Student: The site on this target, an Ig-like domain-containing protein, includes a glycine at the very tip of the chain, just past a helix. The binder is an antibody Fv.

Target: MSFTITQNVKKVVSYPEFGASNDIVTEDVIVTYSASRVVSLDASGAAQVIFDVSVDGAKTIGTYVYSFEYSGTGSPIEEAERSLGNALAG

Starting design: VH: EVQLVESGPGLVQPSQSLSITCTVSGFSLTGAAIHWVRQSPGKGLEWLGVIRLLVEPNYNAAFISRLSITKDNSKSQVFFKMNSLQPNDTAVYYCDRFDWGEGATAYWGQGTLVTVSA VL: DVLMTQSPLSLPVSLGDQASISCRSSQTIVSSDGYSYLEWYLQKPGQSPKLLIYKVSDRAYGVPDRFSGSGSGTDFTLKISRVEAEDLGVYYCFQRGFPPSTFGGGTKLEIK

The two are predicted to dock like this:
Amino acid sequence: MSFTITQNVKKVVSYPEFGASNDIVTEDVIVTYSASRVVSLDASGAAQVIFDVSVDGAKTIGTYVYSFEYSGTGSPIEEAERSLGNALAG
Amino acid sequence: EVQLVESGPGLVQPSQSLSITCTVSGFSLTGAAIHWVRQSPGKGLEWLGVIRLLVEPNYNAAFISRLSITKDNSKSQVFFKMNSLQPNDTAVYYCDRFDWGEGATAYWGQGTLVTVSA
Amino acid sequence: DVLMTQSPLSLPVSLGDQASISCRSSQTIVSSDGYSYLEWYLQKPGQSPKLLIYKVSDRAYGVPDRFSGSGSGTDFTLKISRVEAEDLGVYYCFQRGFPPSTFGGGTKLEIK
């Protein structure tokens, strides 16, 4: 499952052959978050779910480990997606 | 039950700073975005900013030079600070949360009145 | 900034009437995902605003079906099919998709 939002994020252009880069600027980009697996879930309900993060225009997929309090019922993956969507876009 | 409660000073002198604490309960602050809105007779409802996960707080450009929003997830508190208050900053200040769950729900605090003396 | 203009400013009604409130945005508010994040709130005296409608036409949790929203682009409407006493107060439209998020000036729904 996934969700997509527009986020204002930091962007830098670099020139790896010289170890040089432009100033950091901000830009609105389309970002897709896709939950892939539960990393941890303990008896207290503390949970971590890893998301694949796709930024429109970027060639590689990033990742984000999201920590939240699992309710104890239903899919932790689906709950993580709803919870992260609210935290980023609510 | 979900609650947001604003706690502020009530009365502020001109050119002084305003600090308001939004204390939340019934949900994890980590998984929430918290918005700030004020309401005044002269300007109605004004959106001031939002603190979200991962990114810097987003501020209304009209307030960005004097507004700072921070939080402490472990205390379930969001902190609103605005500098250089003037009488036209007199308003009721609210924190709120928008929840996309099963249908949308919005949760608002009761608001706290801040009066800037003349 | 996107300016939200409501009309009328005051709407006197009798209980059981249909009410219609208009909200116009100064520019199209269609986000890149194709949705307009246009909301309607009701504020009763001494209370905080309460969400009625989101995404133009979707009713919030627990909101009666006598409330309906419609519109697109720059023109949006809230309708109340049969006004009840609990519906009296000030209605605000709000857009959240184009920062800074902005409210309309309000429409007071009151008894004739």

How do they meet?

Tutor: Every structure and binding effect here is predicted by computation, not measured at the bench. Numbering runs sequentially along each chain; binder residues are marked heavy or light, and the rest are the target's. That glycine, Gly90, hydrogen-bonds through its backbone to heavy His35 and heavy Arg52. The heavy loops also meet the helix from Asn86 to Ala89, and strand residues Tyr64 and Tyr66.

Student: What does heavy Arg97Lys/Phe98Leu do? Both original CDR-H3 residues graze Asn86, and the phenylalanine also brushes Gly90.

Tutor: Predicted affinity is lower than for the start, which remains the incumbent, our best design so far. No reliable pose emerges, so contacts cannot explain the drop.

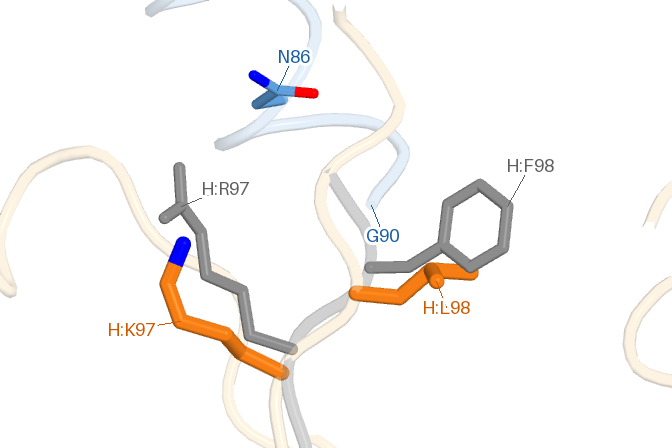
Heavy Arg97Lys/Phe98Leu near Asn86 and Gly90, with old side chains gray, new ones orange and target residues blue. In every panel, a dashed line is a polar contact in that particular model; only those that persist from model to model count as bonds in the text.

Student: And heavy Ala33Leu/Leu54Ile? The CDR-H1 alanine rests on Gly90, the CDR-H2 leucine on Tyr64 and Leu88.

Tutor: The calculation disfavors this variant and cannot place it with confidence. Leucine may be too large beside Gly90, though either replacement could be responsible.

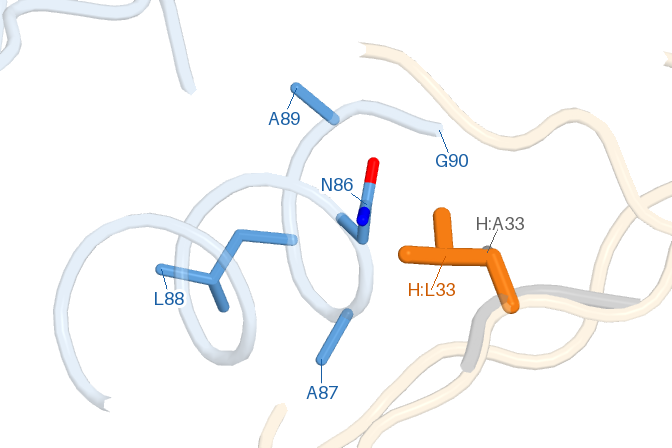
Heavy Ala33Leu, laid onto the earlier pose, beside target residues Asn86 through Gly90.

Student: What about heavy Gly31Ser with light Ser32Ala? The CDR-H1 glycine skims Tyr66, Ser83, Asn86 and Ala87; the CDR-L1 serine hydrogen-bonds to Thr6.

Tutor: Predicted affinity is much higher, and this becomes the incumbent. Heavy Ser31 hydrogen-bonds to Tyr66, while light Ala32 has no stable contact. Heavy Glu56 gains a salt bridge to Lys10, and heavy Asp99 trades its Asn86 hydrogen bond for packing. The new hydroxyl plausibly anchors CDR-H1, but neither replacement is tested alone.

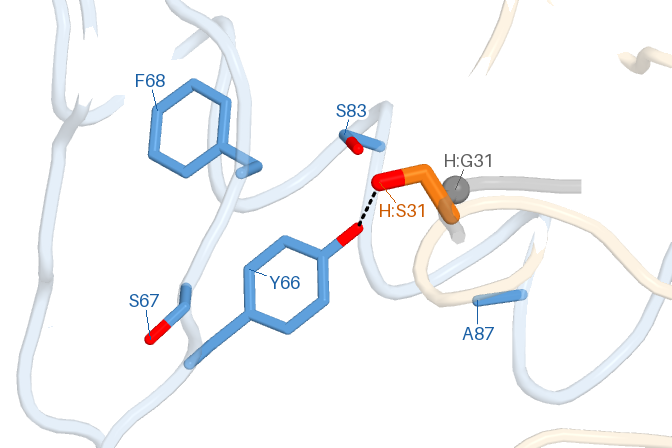
Heavy Gly31Ser with target residues Tyr66, Ser83 and Ala87.

Student: How does heavy Thr105Val with light Pro100Ser fare? Neither original residue, in CDR-H3 or CDR-L3, steadily touches the target.

Tutor: It is favored by the calculation, and both replacements carry forward. Neither makes a lasting contact itself. Heavy His35 now packs against Gly90, and Asn86 gains packing from heavy Trp100 and a hydrogen bond from heavy Asp99, although the Lys10 salt bridge goes. The benefit may come indirectly, through loop shape.

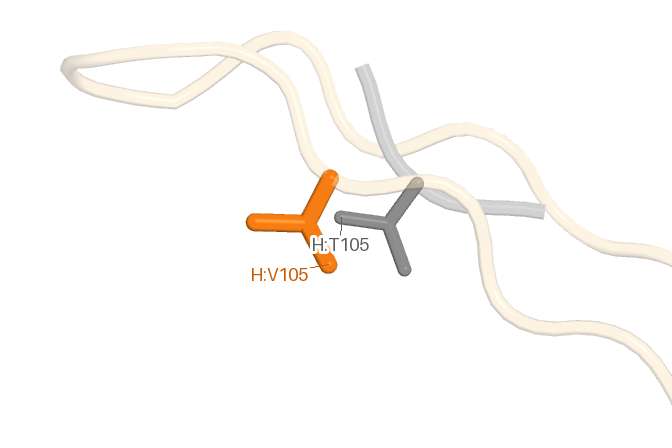
Heavy Thr105Val, with no target residue close enough to draw.

Student: Take heavy Ala104Gly with light Ser31Gly/Gly97Ala. These positions, in CDR-H3, CDR-L1 and CDR-L3, also lack steady contacts.

Tutor: Predicted affinity is higher, making this the incumbent. The new residues still have no steady contacts. However, the heavy Thr30 backbone bonds to Tyr66, heavy Ala33 pairs backbones with Asn86, and heavy Glu56 returns to Lys10, while heavy His35 and heavy Arg52 give up some contact. Moving glycines around may let the loops settle differently.

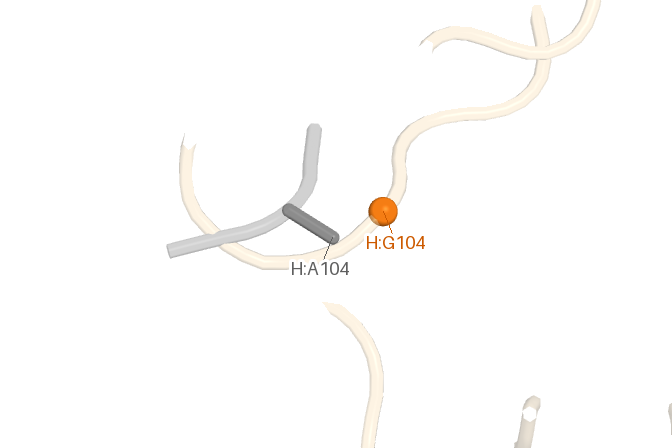
Heavy Ala104Gly, with no target residue within drawing range.

Student: What happens with heavy Val55Tyr/Trp100Gln? The CDR-H2 valine grazes Gln7, Asn8 and Val9. The CDR-H3 tryptophan lies against Asn86, bonds to it through its own backbone, and hydrogen-bonds to the Ala89 backbone.

Tutor: The calculation strongly disfavors it. The tyrosine contacts Gln7, Val9 and Leu88 and bonds to target Tyr33, but the glutamine keeps only the backbone bond to Asn86. Heavy Ser31 also loses its bonds to Tyr66 and Ser83. Removing the ring from the helix may cost more than the tyrosine adds.

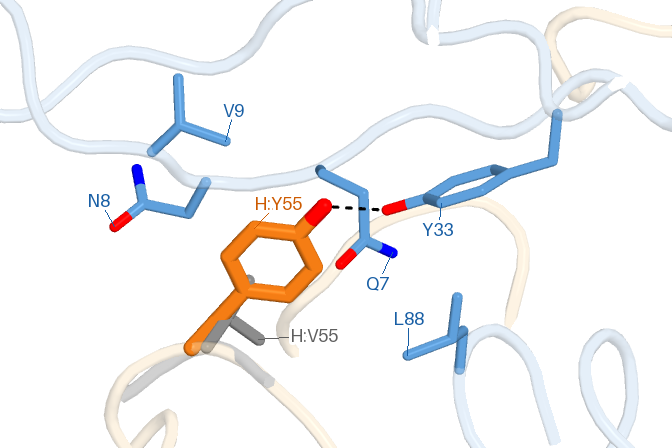
Heavy Val55Tyr among target residues Gln7, Val9, Tyr33 and Leu88.

Student: And heavy Leu53Tyr/Trp100Leu? Besides that tryptophan, it replaces a CDR-H2 leucine that touches Tyr64, Tyr66 and Ala87 and pairs backbones with Ala87.

Tutor: Predicted affinity is far lower. The tyrosine adds a hydrogen bond to Tyr64 and reaches Leu84 and Leu88, yet heavy Leu100 retains only its backbone bond, and heavy Ser31 and heavy Ala33 lose their hydrogen bonds. The added bulk may displace CDR-H1, and leucine may substitute poorly for tryptophan's flat ring.

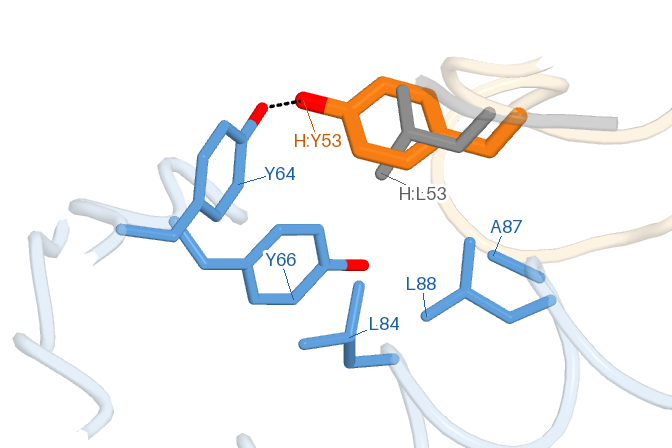
Heavy Leu53Tyr with target residues Tyr64, Tyr66, Leu84, Ala87 and Leu88.

Student: What of heavy Ala32Tyr/Arg97His? Both original residues lightly touch Asn86, and the CDR-H1 alanine also skims Ala87.

Tutor: This variant is strongly disfavored by the calculation. The tyrosine leans on Asn86, while the histidine makes no steady contact. Despite gains nearby, the bonds from heavy Ala33 to Asn86 and heavy Trp100 to Ala89 disappear, suggesting that the helix sits differently against the loops.

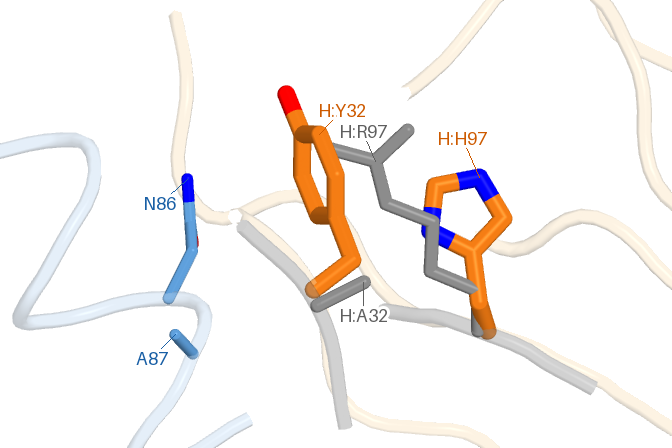
Heavy Ala32Tyr/Arg97His beside target residues Asn86 and Ala87.

Student: How about heavy Leu53Phe/Leu54Val? Together those leucines cover Tyr64, Tyr66, Ala87 and Leu88.

Tutor: Much lower predicted affinity results. The phenylalanine reaches Leu84 but leaves Tyr64, which the shorter valine only brushes. Heavy Ser31 loses its hydrogen bonds too. This patch seems to select for shape as well as hydrophobicity.

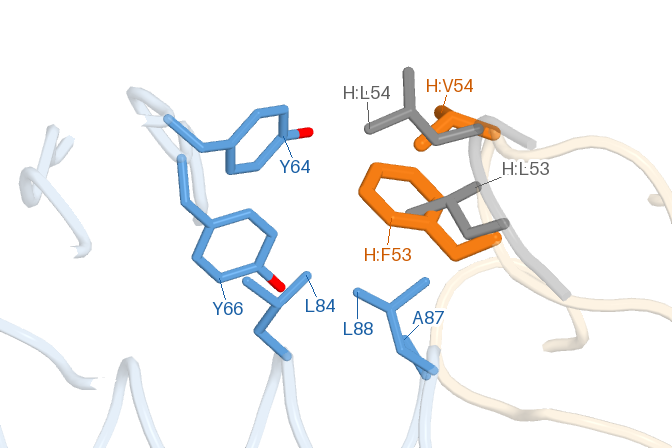
Heavy Leu53Phe/Leu54Val near target Tyr64, Tyr66 and Leu88, with the old binder laid onto the new pose.

Student: Consider heavy Arg52Asp/Phe98Asn. The CDR-H2 arginine bonds to the Leu88 and Gly90 backbones; the phenylalanine grazes Asn86 and Gly90.

Tutor: The calculation disfavors it heavily and finds no dependable pose. A helix's C-terminal end exposes carbonyl oxygens, which probably suit a positive hydrogen-bond donor and repel aspartate. The phenylalanine's loss may contribute.

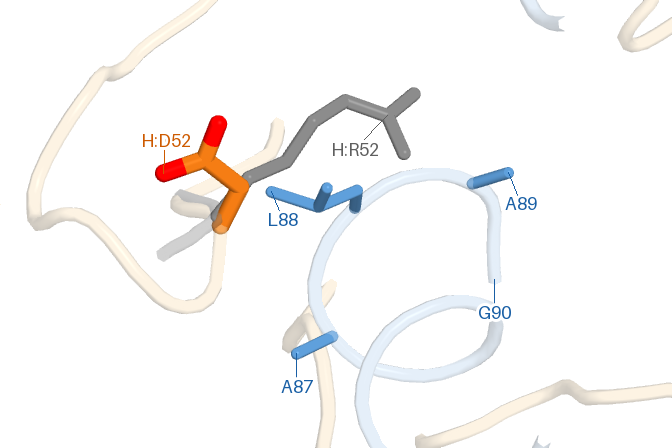
Heavy Arg52Asp, laid onto the earlier pose, by target residues Ala87 through Gly90.

Student: What does heavy Ser31Lys/Ala32Leu/Trp100Thr give? The serine bonds to Tyr66 and Ser83, the alanine skims the helix, and the tryptophan holds Asn86 and Ala89.

Tutor: Predicted affinity is far lower, and the binding geometry is uncertain. Crowding in CDR-H1 and loss of the aromatic ring are both plausible causes.

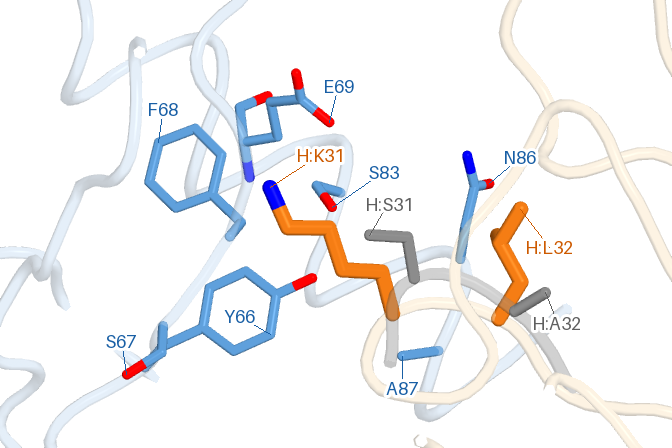
Heavy Ser31Lys/Ala32Leu, laid onto the earlier pose, near target Tyr66, Ser83 and Asn86.

Student: And heavy Ala32Gly with light Ala32Asp? The heavy alanine brushes Asn86 and Ala87; in the incumbent, the light one nestles against Thr4, Ile5 and Ile30.

Tutor: Predicted affinity is lower. The glycine keeps the same faint contacts. The aspartate bonds to Thr6 but leaves Ile5, and heavy Trp100 loses its Ala89 bond. A charge may be costly beside the isoleucines, or glycine may loosen CDR-H1.

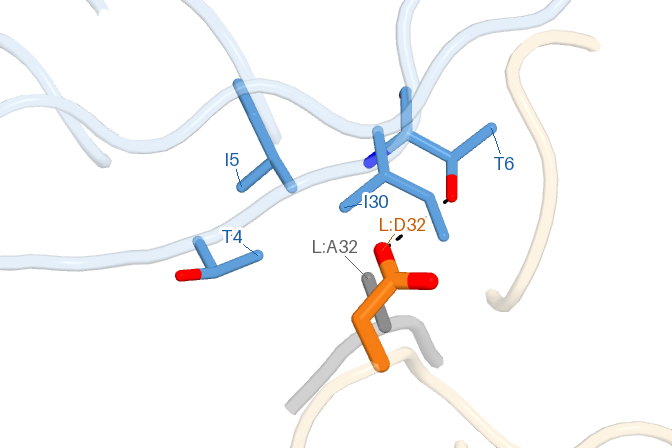
Light Ala32Asp with target residues Thr4, Ile5, Thr6 and Ile30.

Student: What about heavy Trp100Tyr with light Arg96Phe? The tryptophan engages Asn86 and Ala89, and the CDR-L3 arginine rests on Gly90.

Tutor: Predicted affinity is essentially unchanged, so the incumbent stays. The tyrosine keeps the backbone bond to Asn86 and lies against Ile5, Gly85, Asn86 and Ala89, while the phenylalanine covers Gly90. Heavy Asp99 loses its Asn86 bond. Another aromatic ring apparently can stand in for tryptophan, at least in this pairing.

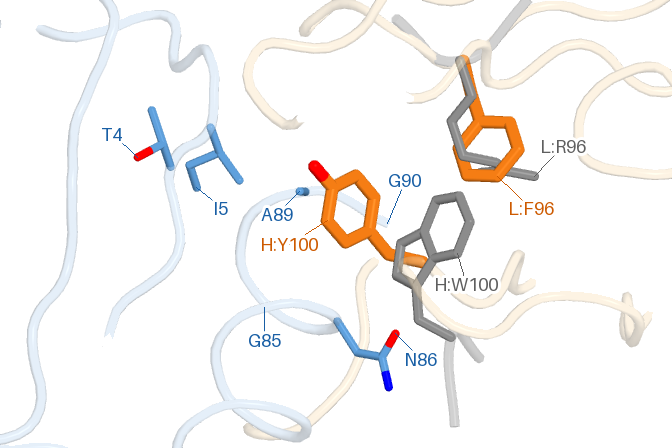
Heavy Trp100Tyr and light Arg96Phe with target Ile5, Asn86, Ala89 and Gly90.

Student: How does heavy Ala33Ile with light Pro99Asn do? The alanine pairs backbones with Asn86 and touches Gly90. The CDR-L3 proline sits against Thr6, Gln7, Asn8 and Asp28.

Tutor: It is strongly disfavored by the calculation, with no trustworthy pose. Branched isoleucine may crowd the helix end, while asparagine lacks the proline ring that probably shapes CDR-L3.

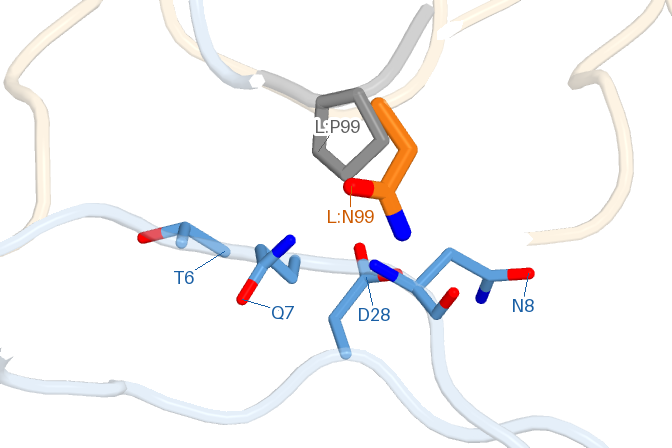
Light Pro99Asn, laid onto the earlier pose, by target Thr6, Gln7, Asn8 and Asp28.

Student: And heavy Ala33Glu with light Ala32Val/Pro99Thr? That changes the same alanine and proline, plus the light alanine against Thr4, Ile5 and Ile30.

Tutor: Predicted affinity is much lower, and the complex cannot be modelled confidently. That fits limited room beside Gly90 or a need for proline, without distinguishing them or clearing the valine.

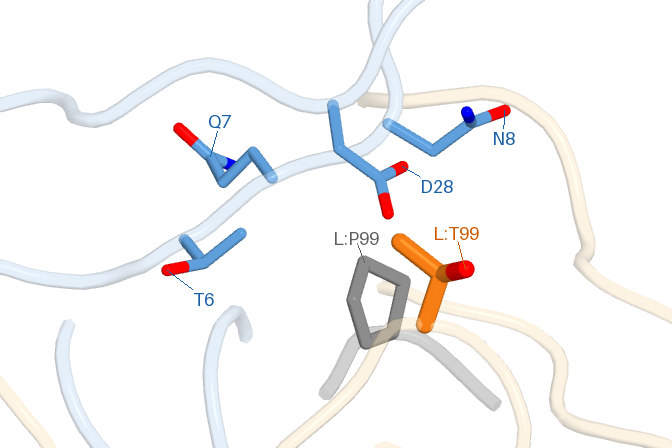
Light Pro99Thr, laid onto the earlier pose, facing target Thr6, Gln7, Asn8 and Asp28.

Student: Take heavy Arg52Leu/Leu54Phe with light Arg96Tyr. The heavy arginine bonds to Leu88 and Gly90, the leucine contacts Tyr64 and Leu88, and the light arginine touches Gly90.

Tutor: The calculation disfavors this by a wide margin and leaves the pose unresolved. Leucine cannot supply arginine's side-chain hydrogen bonds, a likely cost, although the new rings could also interfere.

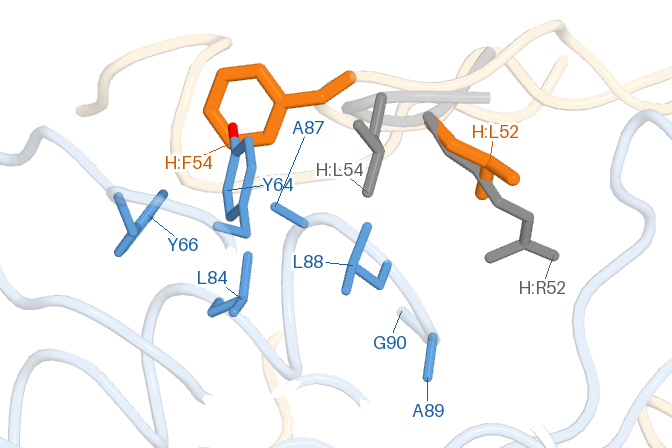
Heavy Arg52Leu/Leu54Phe, laid onto the earlier pose, near target Tyr64, Leu88 and Gly90.

Student: What follows from heavy Ser31Gln/Asp99Tyr with light Pro99Tyr? The serine bonds to Tyr66 and Ser83, the CDR-H3 aspartate to Asn86, and the proline contacts Thr6, Gln7, Asn8 and Asp28.

Tutor: Predicted affinity is far lower. The glutamine bonds to the Glu69 backbone instead, heavy Tyr99 merely rests on Asn86, and light Tyr99 keeps only Asn8. Heavy Ala33 loses its Asn86 bond and heavy Trp100 its Ala89 bond. The larger side chains probably disturb a close fit.

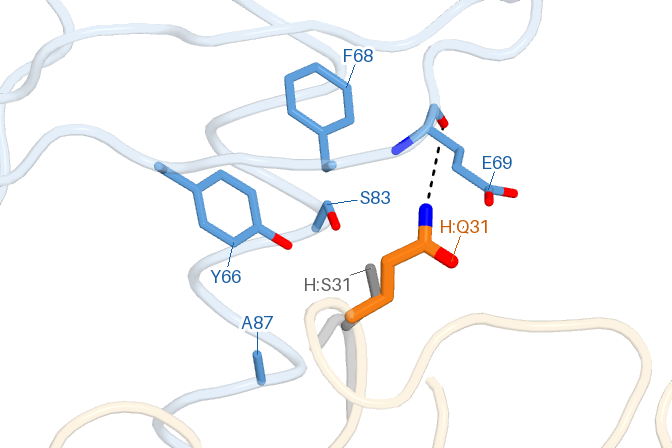
Heavy Ser31Gln with target residues Tyr66, Glu69 and Ser83.

Student: And heavy Thr30Val/His35Asp, in CDR-H1? The threonine's backbone bonds to Tyr66, and the histidine bonds to the Gly90 backbone.

Tutor: The calculation disfavors it. The valine only grazes Ser67 and Ala87, and the aspartate has no lasting contact. Light Arg96 gains a bond to Gly90, but heavy Arg52 loses its own, and heavy Ala33 and heavy Trp100 lose bonds to the helix. Negative charge near the chain's tip may be unwelcome.

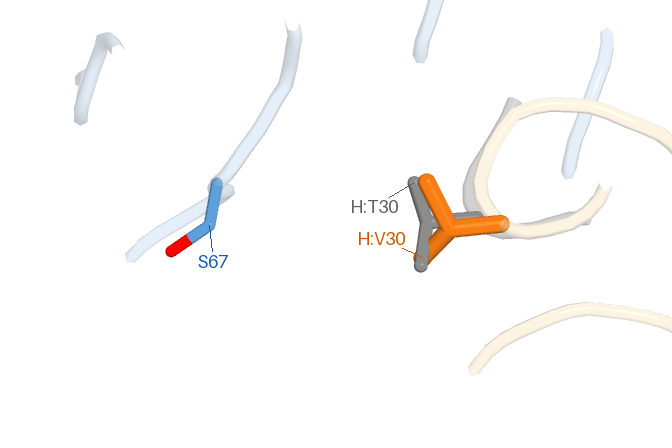
Heavy Thr30Val beside target residue Ser67.

Student: Which design is best overall?

Tutor: The incumbent carrying heavy Gly31Ser/Ala104Gly/Thr105Val and light Ser31Gly/Ser32Ala/Gly97Ala/Pro100Ser. Its predicted affinity is much higher than the start's, and its interface is modelled with confidence.

Final design: VH: EVQLVESGPGLVQPSQSLSITCTVSGFSLTSAAIHWVRQSPGKGLEWLGVIRLLVEPNYNAAFISRLSITKDNSKSQVFFKMNSLQPNDTAVYYCDRFDWGEGGVAYWGQGTLVTVSA VL: DVLMTQSPLSLPVSLGDQASISCRSSQTIVGADGYSYLEWYLQKPGQSPKLLIYKVSDRAYGVPDRFSGSGSGTDFTLKISRVEAEDLGVYYCFQRAFPSSTFGGGTKLEIK

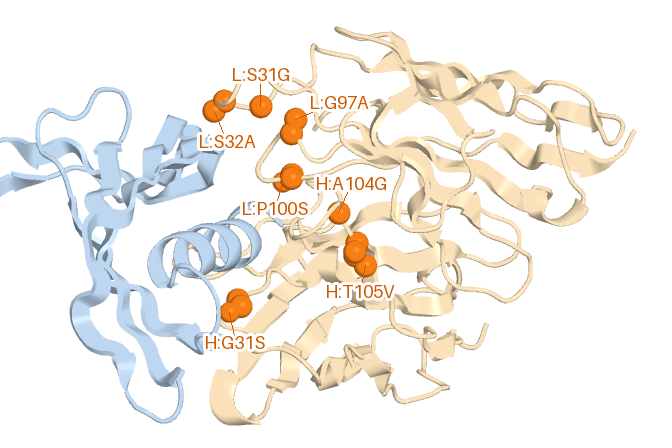
The final complex, with the target pale blue, the binder pale orange and side chains that differ from the start as orange spheres.

Student: So what does this target want from a binder?

Tutor: Replacements always come in groups here, so individual preferences are inferences. Around Gly90 and the helix end, the predictions favor hydrogen-bond donors, heavy Arg52 and heavy His35, beside a small heavy Ala33. Along Asn86 they favor heavy Asp99 and an aromatic ring at heavy position 100. Near Tyr64 and Tyr66, they favor a short hydroxyl side chain at heavy 31 and leucines at heavy 53 and 54. Against the strands, compact light Ala32 and light Pro99 fare best, and loop positions without direct contacts are worth varying.

The predictions argue against acids near Gly90, bulk at heavy 31 through 33, and new contacts that come at the expense of the hydrogen bonds along the helix.